Target, a DUF2442 domain-containing protein: MIPRIKSLSDRDDYKLEVLFDDGKKVLYDVMDDIKTLESFKDLVNIHGLWKQYSLDKSRTCVFWNDFIDLASDSIYEYGNPLA

Starting antibody Fv: VH: QVQLQESGPGLVAPSQSLSITCTVSGFSLSDNRVNWVRQPPGKGLEWLGMILPGGSTIYNSALKSRLSISKDNSKSQVFLKMNSLHTDDTARYYCARWDKSAEMYWGQGTTVTVSS VL: DIVLTQSPASLSASVGETVTITCRASGNVFGYVAWYQQKQGKSPQLLVYYNGKLADGVPSRFSGSGSGTQYSLKINSLQPDDFGSYYCQHGFPPKTFGGGTKLEIK

Computed backbone of the complex, before any changes:
Amino acid sequence: MIPRIKSLSDRDDYKLEVLFDDGKKVLYDVMDDIKTLESFKDLVNIHGLWKQYSLDKSRTCVFWNDFIDLASDSIYEYGNPLA
Amino acid sequence: QVQLQESGPGLVAPSQSLSITCTVSGFSLSDNRVNWVRQPPGKGLEWLGMILPGGSTIYNSALKSRLSISKDNSKSQVFLKMNSLHTDDTARYYCARWDKSAEMYWGQGTTVTVSS
Amino acid sequence: DIVLTQSPASLSASVGETVTITCRASGNVFGYVAWYQQKQGKSPQLLVYYNGKLADGVPSRFSGSGSGTQYSLKINSLQPDDFGSYYCQHGFPPKTFGGGTKLEIK
Repeated sequence: MIPRIKSLSDRDDYKLEVLFDDGKKVLYDVMDDIKTLESFKDLVNIHGLWKQYSLDKSRTCVFWNDFIDLASDSIYEYGNPLA
Repeated sequence: QVQLQESGPGLVAPSQSLSITCTVSGFSLSDNRVNWVRQPPGKGLEWLGMILPGGSTIYNSALKSRLSISKDNSKSQVFLKMNSLHTDDTARYYCARWDKSAEMYWGQGTTVTVSS
Repeated sequence: DIVLTQSPASLSASVGETVTITCRASGNVFGYVAWYQQKQGKSPQLLVYYNGKLADGVPSRFSGSGSGTQYSLKINSLQPDDFGSYYCQHGFPPKTFGGGTKLEIK
């Protein structure tokens, strides 16, 4: 079952605060992806790109562009619980 | 070698549905995105949508109420369905793969004519 | 949705000339503009990748440049094989194309 994102917001330290439909809330550190995935390095290196994300229609994918996206199940599993 | 090949109905009546199959080889649909693009006769390119490795889809905003993209990873097939066809949906339909290494692969395209 | 306004819509030029095609975006696309060449009856082919990177096998007389909302494709020393249609596209889904430029050899 792929968890659906109810709402999300970005922070300037490359973290996302994510609330899921089931009420789970996490703080997801995108810096881990930036360190390991070459395409994600643009989020740091290109001024302003970090804030230009969207959520897909099914609310299961956060995407910035052609090559930079995060699956909601990864955020759900690896995000740090906030409450 | 990477290849994409579209297969569609050719001629379809207005108000009916269009189904096109993109059969791919040389890469995995579980690791790659596939885009759909069309081109009406004598006109420019129009992006229709894409399907991501995980199955998420993003559509052209003007067409999303009539479009559905799906895939079968095990059959190496991506499917485009468009409902409620109009004559201005007449176009050549392409599937394409975008490669991070600056390679982009297009199918040959399949022509669909919407006419009574 | 980001709209790409491509100009000119058509262009006539002689072999050996230098031409420039422009692509203006309705919002910042952060260098994620690609350029395609399409010959009559053929599928489009990538010329210039994001951030001005040439696709493999594309001659260095093609170049892409720009930032923010303003991008261009420059073709130096036009060759007979260069005429056809050219399209820009941005990399932020929905990934719209520019309206195209038909390049005809005079």

Antibody residues carry the prefix H: or L: for the heavy or light chain and are numbered sequentially along each, while residues without a prefix belong to the target. All structures and effects here came from computational prediction, and real binding may differ.

The site centred on the loop residues Asp66 and Phe67. Asp66 made hydrogen bonds with H:Arg33, H:Trp98, L:Tyr50 and L:Gly91, and a salt bridge with L:Lys95. On one side, the light-chain aromatics L:Phe30, L:Tyr32 and L:Phe92 covered a largely hydrophobic patch around Ile46, Leu49 and Trp64. On the other, CDR-H2 lay across Asp56, Thr60, Phe63 and Asp69. This design was the first baseline, the best so far against which a mutant was compared.

## Mutant 1: both chains

The first mutant, H:Leu52→Ile/H:Lys100→Arg/L:Tyr32→His/L:Tyr50→Leu, ranked far lower. It could not be placed reliably on the target. In the baseline, H:Leu52 had touched Asp69 and H:Lys100 Phe67, while L:Tyr32 had hydrogen-bonded to Asp42 and Asn65, and L:Tyr50 to Asp66. Removing both tyrosine hydroxyls was a plausible cause, but the substitutions could not be judged separately.

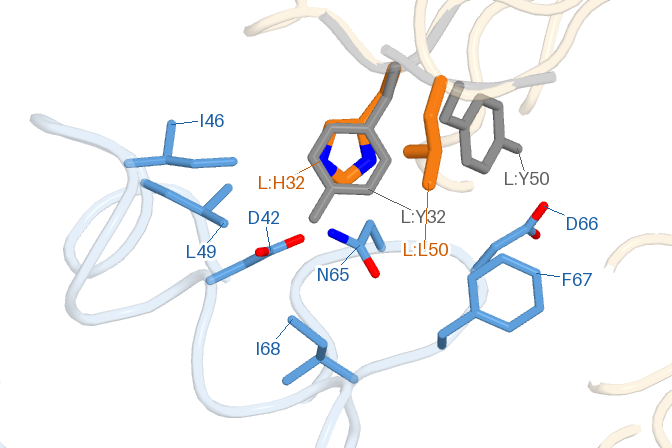
L:Tyr32→His/L:Tyr50→Leu overlaid on the baseline pose near Asp42, Asn65, Asp66 and Phe67, with old side chains gray, new ones orange and target residues blue. Throughout, dashed lines are the polar contacts of just the one model drawn; only those that persist from model to model count as bonds in the text.

## Mutant 2: light position 32

For L:Tyr32→Trp, the predicted effect was strongly negative, and the pose became uncertain. This CDR-L1 tyrosine had rested against Ile46 and Leu49 while bonding to Asp42 and Asn65. Tryptophan is bulkier and has no hydroxyl, so it probably could not satisfy the greasy and polar partners together.

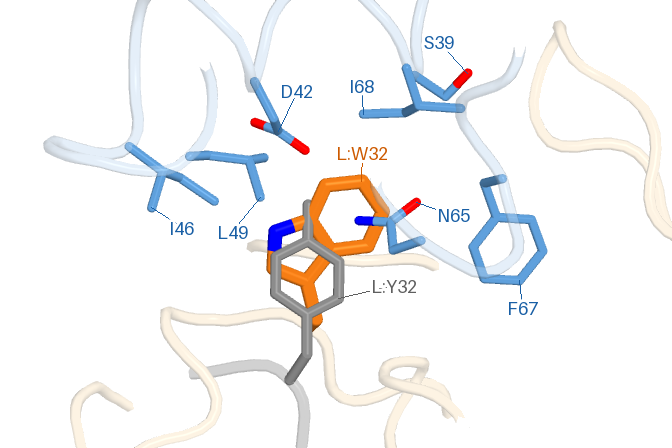
L:Tyr32→Trp beside Asp42, Ile46, Leu49 and Asn65.

## Mutant 3: heavy position 54

H:Gly54→Asn left the ranking about where it was. The CDR-H2 glycine had made no lasting contact, whereas asparagine reached Ile2 and Ala71 and hydrogen-bonded to the Thr60 backbone. However, H:Ser56 lost its bond to Asp56, H:Leu52 traded Asp69 for Cys61, H:Lys100 left Phe67, and H:Lys64 approached the like-charged Lys57. Gains and losses seemed to cancel.

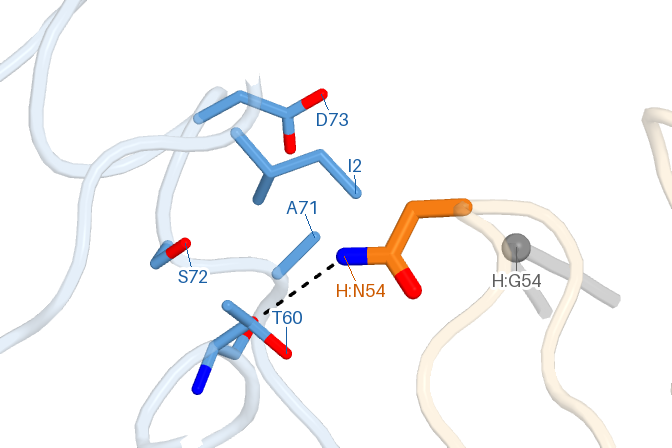
H:Gly54→Asn near Ile2, Thr60 and Ala71.

## Mutant 4: around Asp66

With H:Arg33→Lys/H:Trp98→Ser/H:Glu103→Tyr/L:Pro93→Lys, the design ranked much lower. No dependable complex emerged. H:Arg33 had held the Asp66 backbone and paired with Asp69, H:Trp98 had bonded to Asp66, and L:Pro93 had touched Phe63 and Asn65. H:Glu103 had no steady partner. Lysine keeps arginine's charge but not its broad hydrogen-bonding head, and serine is far smaller than tryptophan, so the network around Asp66 may have unravelled.

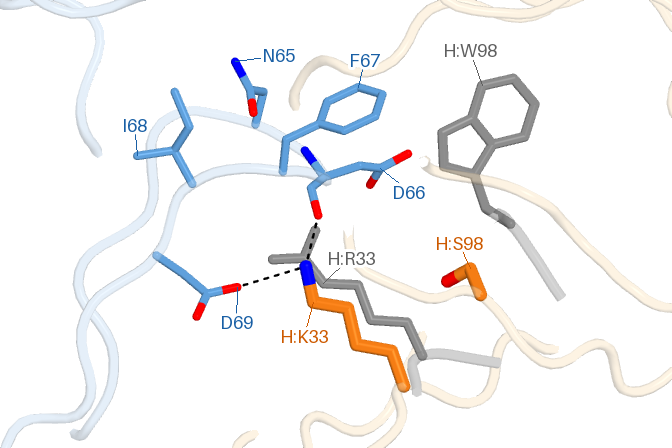
H:Arg33→Lys/H:Trp98→Ser around Asp66, Phe67 and Asp69.

## Mutant 5: heavy position 100

Reversing a CDR-H3 charge with H:Lys100→Glu had an essentially neutral predicted effect. Glutamate touched Phe67 as lysine had and added a hydrogen bond to Ser39, while the contacts of H:Leu52 with Asp69 and the H:Ser56 bond to Asp56 lapsed. The sign of the charge apparently mattered little here.

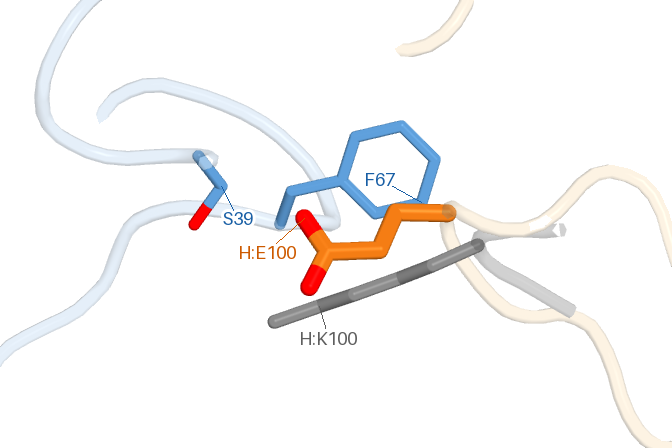
H:Lys100→Glu with Ser39 and Phe67.

## Mutant 6: light position 30

L:Phe30→Tyr ranked level with the baseline. The ring still covered Ile46, Gly48, Leu49 and Gln52, and the added hydroxyl found no hydrogen-bond partner on the target. Elsewhere, H:Leu52 slipped off Asp69.

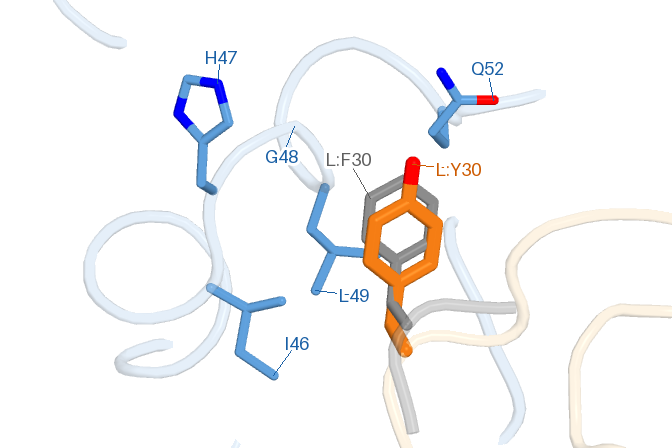
L:Phe30→Tyr against Ile46, Gly48, Leu49 and Gln52.

## Mutant 7: light position 92

The same exchange in CDR-L3, L:Phe92→Tyr, had a large negative predicted effect. The antibody no longer settled into a clear pose. Phenylalanine had nestled against Leu49, Trp64 and Asn65, where a hydroxyl may have clashed or been buried without a partner. What a side chain can tolerate depends on its surroundings.

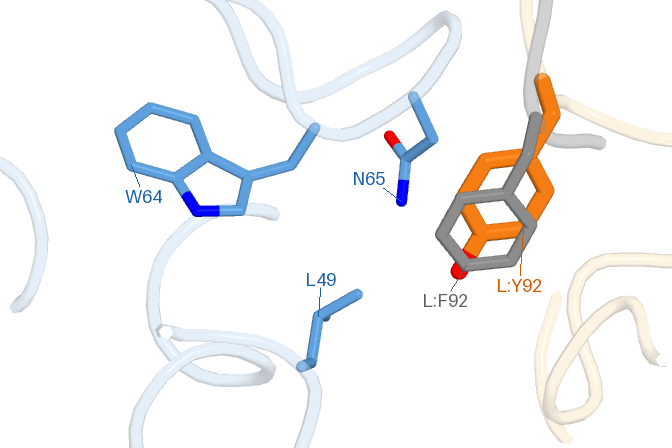
L:Phe92→Tyr among Leu49, Trp64 and Asn65.

## Mutant 8: across the interface

H:Arg33→Gln/H:Ser56→Phe/L:Phe30→Thr/L:Pro93→Leu ranked far below the baseline, with no trustworthy placement. It removed the charge facing Asp69, the serine hydroxyl bonded to Asp56 and Thr60, and the ring over Ile46 and Leu49, as well as the proline beside Phe63. Any of these losses could have contributed.

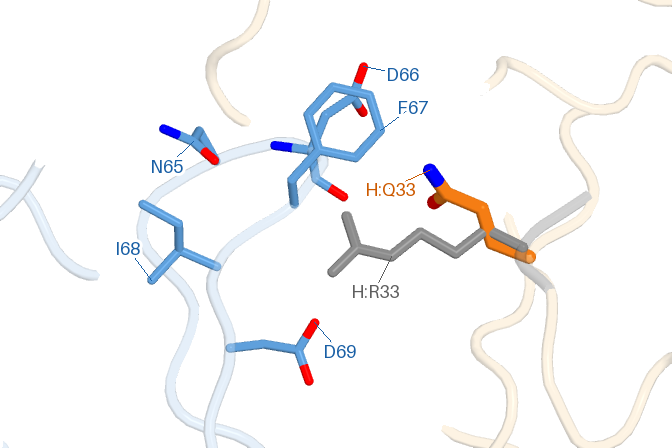
H:Arg33→Gln superimposed on the baseline pose near Asp66, Phe67 and Asp69.

## Mutant 9: heavy position 52

The predicted effect of H:Leu52→Asn was sharply negative, leaving the binding mode unresolved. Leucine's only steady contact had been Asp69, which hardly explained so large a fall. Perhaps this part of CDR-H2 needed nonpolar bulk, which a small amide could not supply.

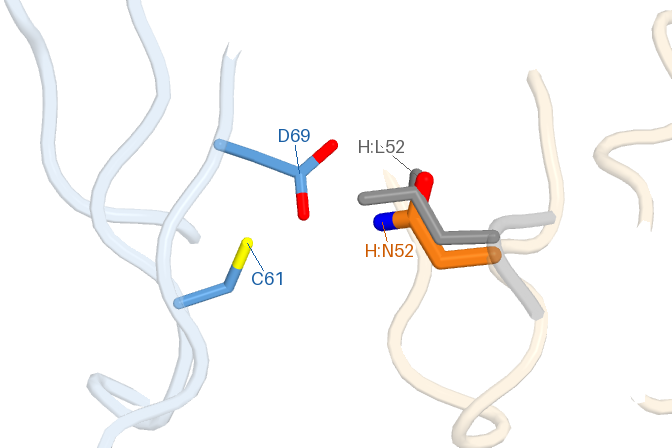
H:Leu52→Asn laid onto the baseline pose beside Cys61 and Asp69.

## Mutant 10: CDR-H2 and both third loops

H:Ser56→Leu/H:Trp98→Tyr/H:Asp99→Lys/L:Gly91→Arg also ranked far lower and gave no convincing complex. H:Trp98 and the L:Gly91 backbone had both bonded to Asp66, H:Ser56 had bonded to Asp56 and Thr60, and H:Asp99 had only grazed Phe67. New positive charges might seem suited to an acidic site, but crowding or lost bonds may have outweighed any attraction.

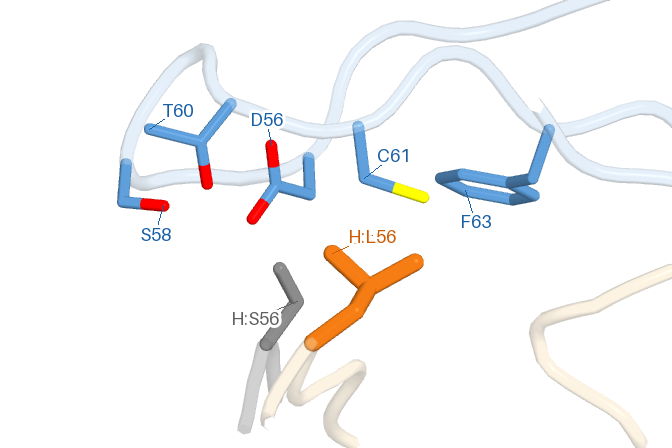
H:Ser56→Leu on the baseline pose near Asp56, Thr60 and Phe63.

## Mutant 11: the light-chain loops

For L:Phe30→Tyr/L:Tyr50→Leu/L:Phe92→Tyr/L:Pro93→Arg, the predicted effect was heavily negative. Its position on the target was unclear. Alone, L:Phe30→Tyr had been harmless and L:Phe92→Tyr very damaging, so the latter could have sufficed. That masked any cost of losing the L:Tyr50 ring over Asp66 and Phe67, or of placing arginine by Phe63.

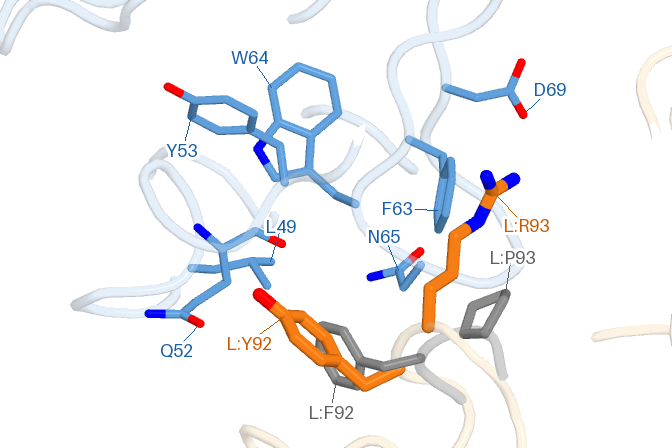
L:Phe92→Tyr/L:Pro93→Arg overlaid on the baseline pose near Leu49, Phe63, Trp64 and Asn65.

## Mutant 12: light position 30

L:Phe30→Ile ranked much lower, without a reliable pose. Both phenylalanine and tyrosine had spanned Ile46, Gly48, Leu49 and Gln52. Isoleucine is hydrophobic too, but short and branched, which suggested that this surface needed the reach and flat face of a ring.

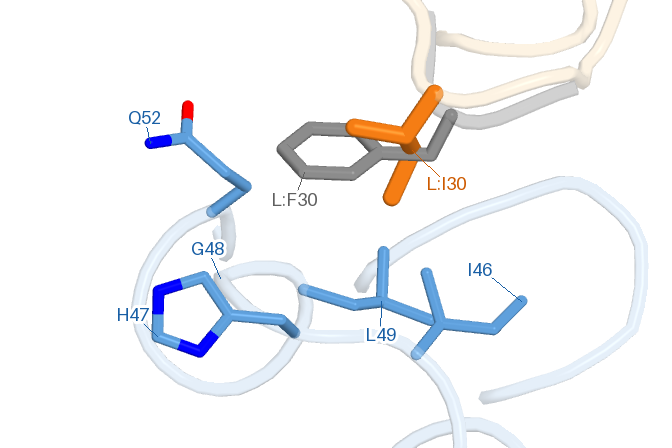
L:Phe30→Ile superimposed on the baseline pose by Ile46, Gly48, Leu49 and Gln52.

## Mutant 13: CDR-H2 and both third loops

H:Gly54→Asn/H:Ser56→Ala/H:Glu103→Tyr/L:Pro93→Asn ranked higher and became the baseline, with all its substitutions carried forward. H:Asn54 bonded to the Thr60 backbone and touched Ala71. H:Ala56 gave up the serine's hydrogen bonds but stayed against Asp56. L:Asn93 kept the proline's contact with Phe63, left Asn65 and gained a hydrogen bond to Ser54, while H:Tyr103 made no steady contact. Nearby, H:Met50 reached Phe63 and H:Lys100 left Phe67.

Since H:Gly54→Asn alone had been neutral, the gain presumably involved the other substitutions, though none could be singled out.

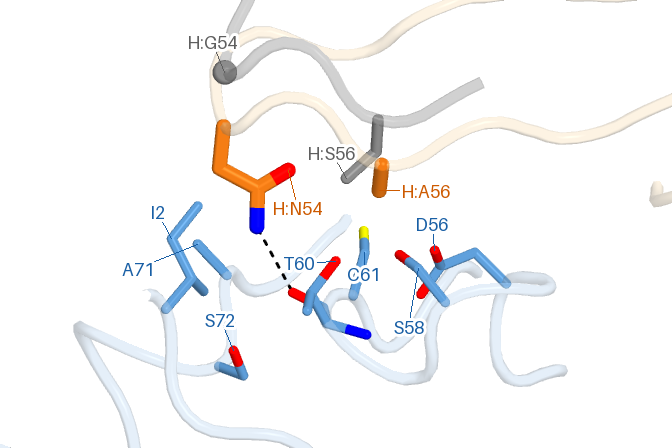
H:Gly54→Asn/H:Ser56→Ala near Asp56, Thr60 and Ala71.

## Mutant 14: heavy position 52

H:Leu52→Phe had a positive predicted effect and was kept in the new baseline. Where leucine had touched only Asp69, the ring also met Cys61 and Phe63. The H:Thr57 backbone gained a hydrogen bond to Asp56, although H:Asn54 lost Ala71. Given the earlier fall with asparagine, this position seemed to reward a large nonpolar group able to reach the target's strand residues.

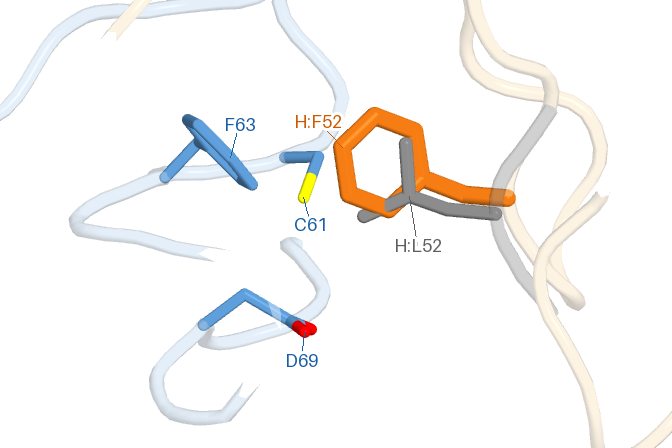
H:Leu52→Phe against Cys61, Phe63 and Asp69.

## Mutant 15: light position 30

On this baseline, L:Phe30→Tyr again made no real difference to the ranking and was not retained. Tyrosine kept Ile46, Leu49 and Gln52 but lost Gly48, and the H:Thr57 bond to Asp56 disappeared. Once more the hydroxyl offered no evident benefit.

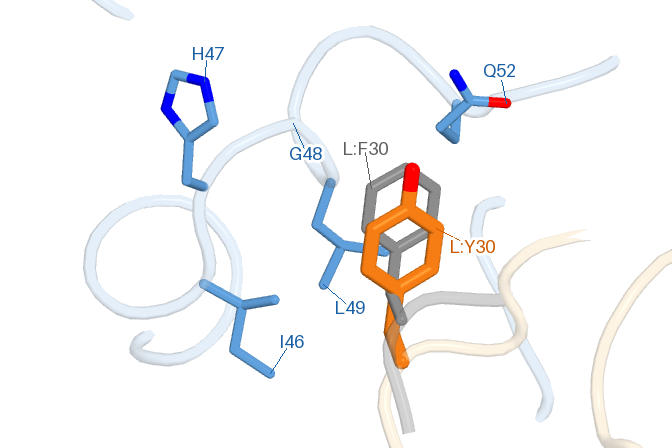
L:Phe30→Tyr beside Ile46, Leu49 and Gln52.

## Mutant 16: light position 91

With L:Gly91→Leu, the design ranked higher and replaced the baseline. By this stage the CDR-L3 glycine had only brushed the stretch from Phe63 to Asp66. Leucine restored the main-chain hydrogen bond to Asp66 seen at the start and laid its side chain against Asp66 and Phe67, and L:Tyr32 now reached Phe67 too. It probably filled spare room and steadied the loop. Arginine here had appeared only alongside other substitutions, so its own effect remained unknown.

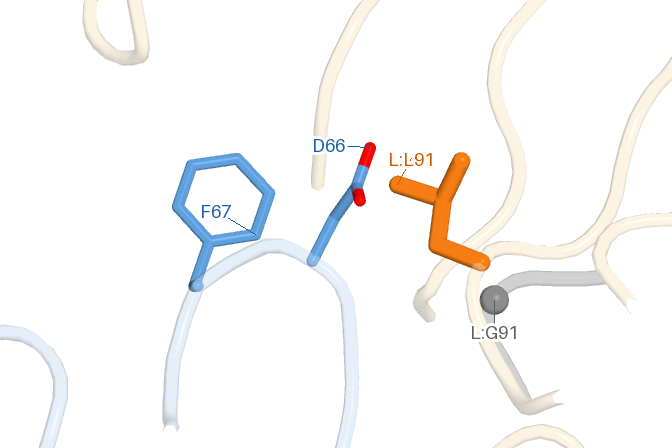
L:Gly91→Leu next to Asp66 and Phe67.

## Mutant 17: heavy position 58

The predicted effect of H:Ile58→Val was strongly negative, and the baseline stood. Isoleucine in CDR-H2 had touched both Asp56 and Phe63, whereas valine, one carbon shorter, reached only Asp56. Even this conservative trim apparently opened a costly gap beside Phe63.

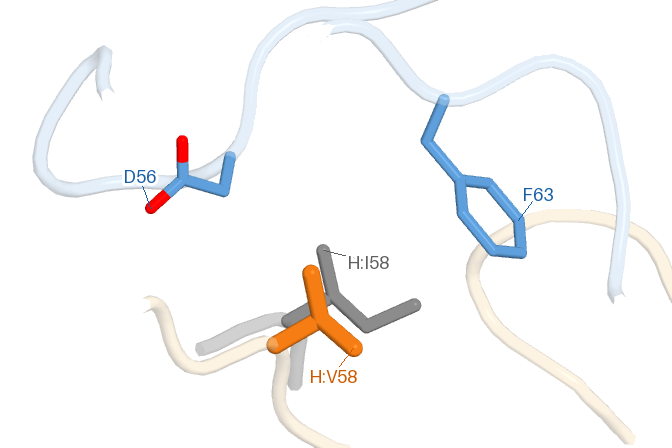
H:Ile58→Val with Asp56 and Phe63.

## The resulting design

The best design overall was mutant 16: VH: QVQLQESGPGLVAPSQSLSITCTVSGFSLSDNRVNWVRQPPGKGLEWLGMIFPNGATIYNSALKSRLSISKDNSKSQVFLKMNSLHTDDTARYYCARWDKSAYMYWGQGTTVTVSS VL: DIVLTQSPASLSASVGETVTITCRASGNVFGYVAWYQQKQGKSPQLLVYYNGKLADGVPSRFSGSGSGTQYSLKINSLQPDDFGSYYCQHLFNPKTFGGGTKLEIK

It carried H:Leu52→Phe/H:Gly54→Asn/H:Ser56→Ala/H:Glu103→Tyr/L:Gly91→Leu/L:Pro93→Asn and ranked far higher than the start, with a confidently predicted interface.

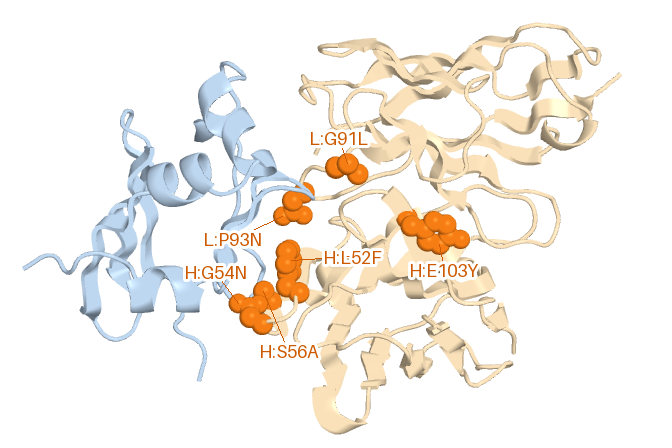
The whole final complex, with the target pale blue, the antibody pale orange and side chains that differ from the start as orange spheres.

The predictions favored a binder that enclosed Asp66 and Phe67. Positive charges at H:Arg33 and L:Lys95 paired with Asp66, and the arginine with Asp69 as well. H:Trp98, L:Tyr49, L:Tyr50 and L:Leu91 surrounded Phe67, with the leucine's backbone also bonding to Asp66. Mutants altering H:Arg33, H:Trp98 or L:Tyr50 all ranked far lower, though each carried other substitutions too.

Around Phe63, the predictions favored nonpolar side chains with enough reach, namely phenylalanine at H:52 and isoleucine at H:58. Over the Leu49 patch they favored particular aromatics: phenylalanine or tyrosine at L:30, tyrosine at L:32 to bond with Asp42, and phenylalanine at L:92. Asparagines at H:54 and L:93 and alanine at H:56 suited the edges as part of a group, while H:100 accepted either charge.

The changes to avoid, by these predictions, were a small polar residue at H:52, a shorter side chain at H:58, loss of the ring at L:30, tryptophan at L:32 and an added hydroxyl at L:92.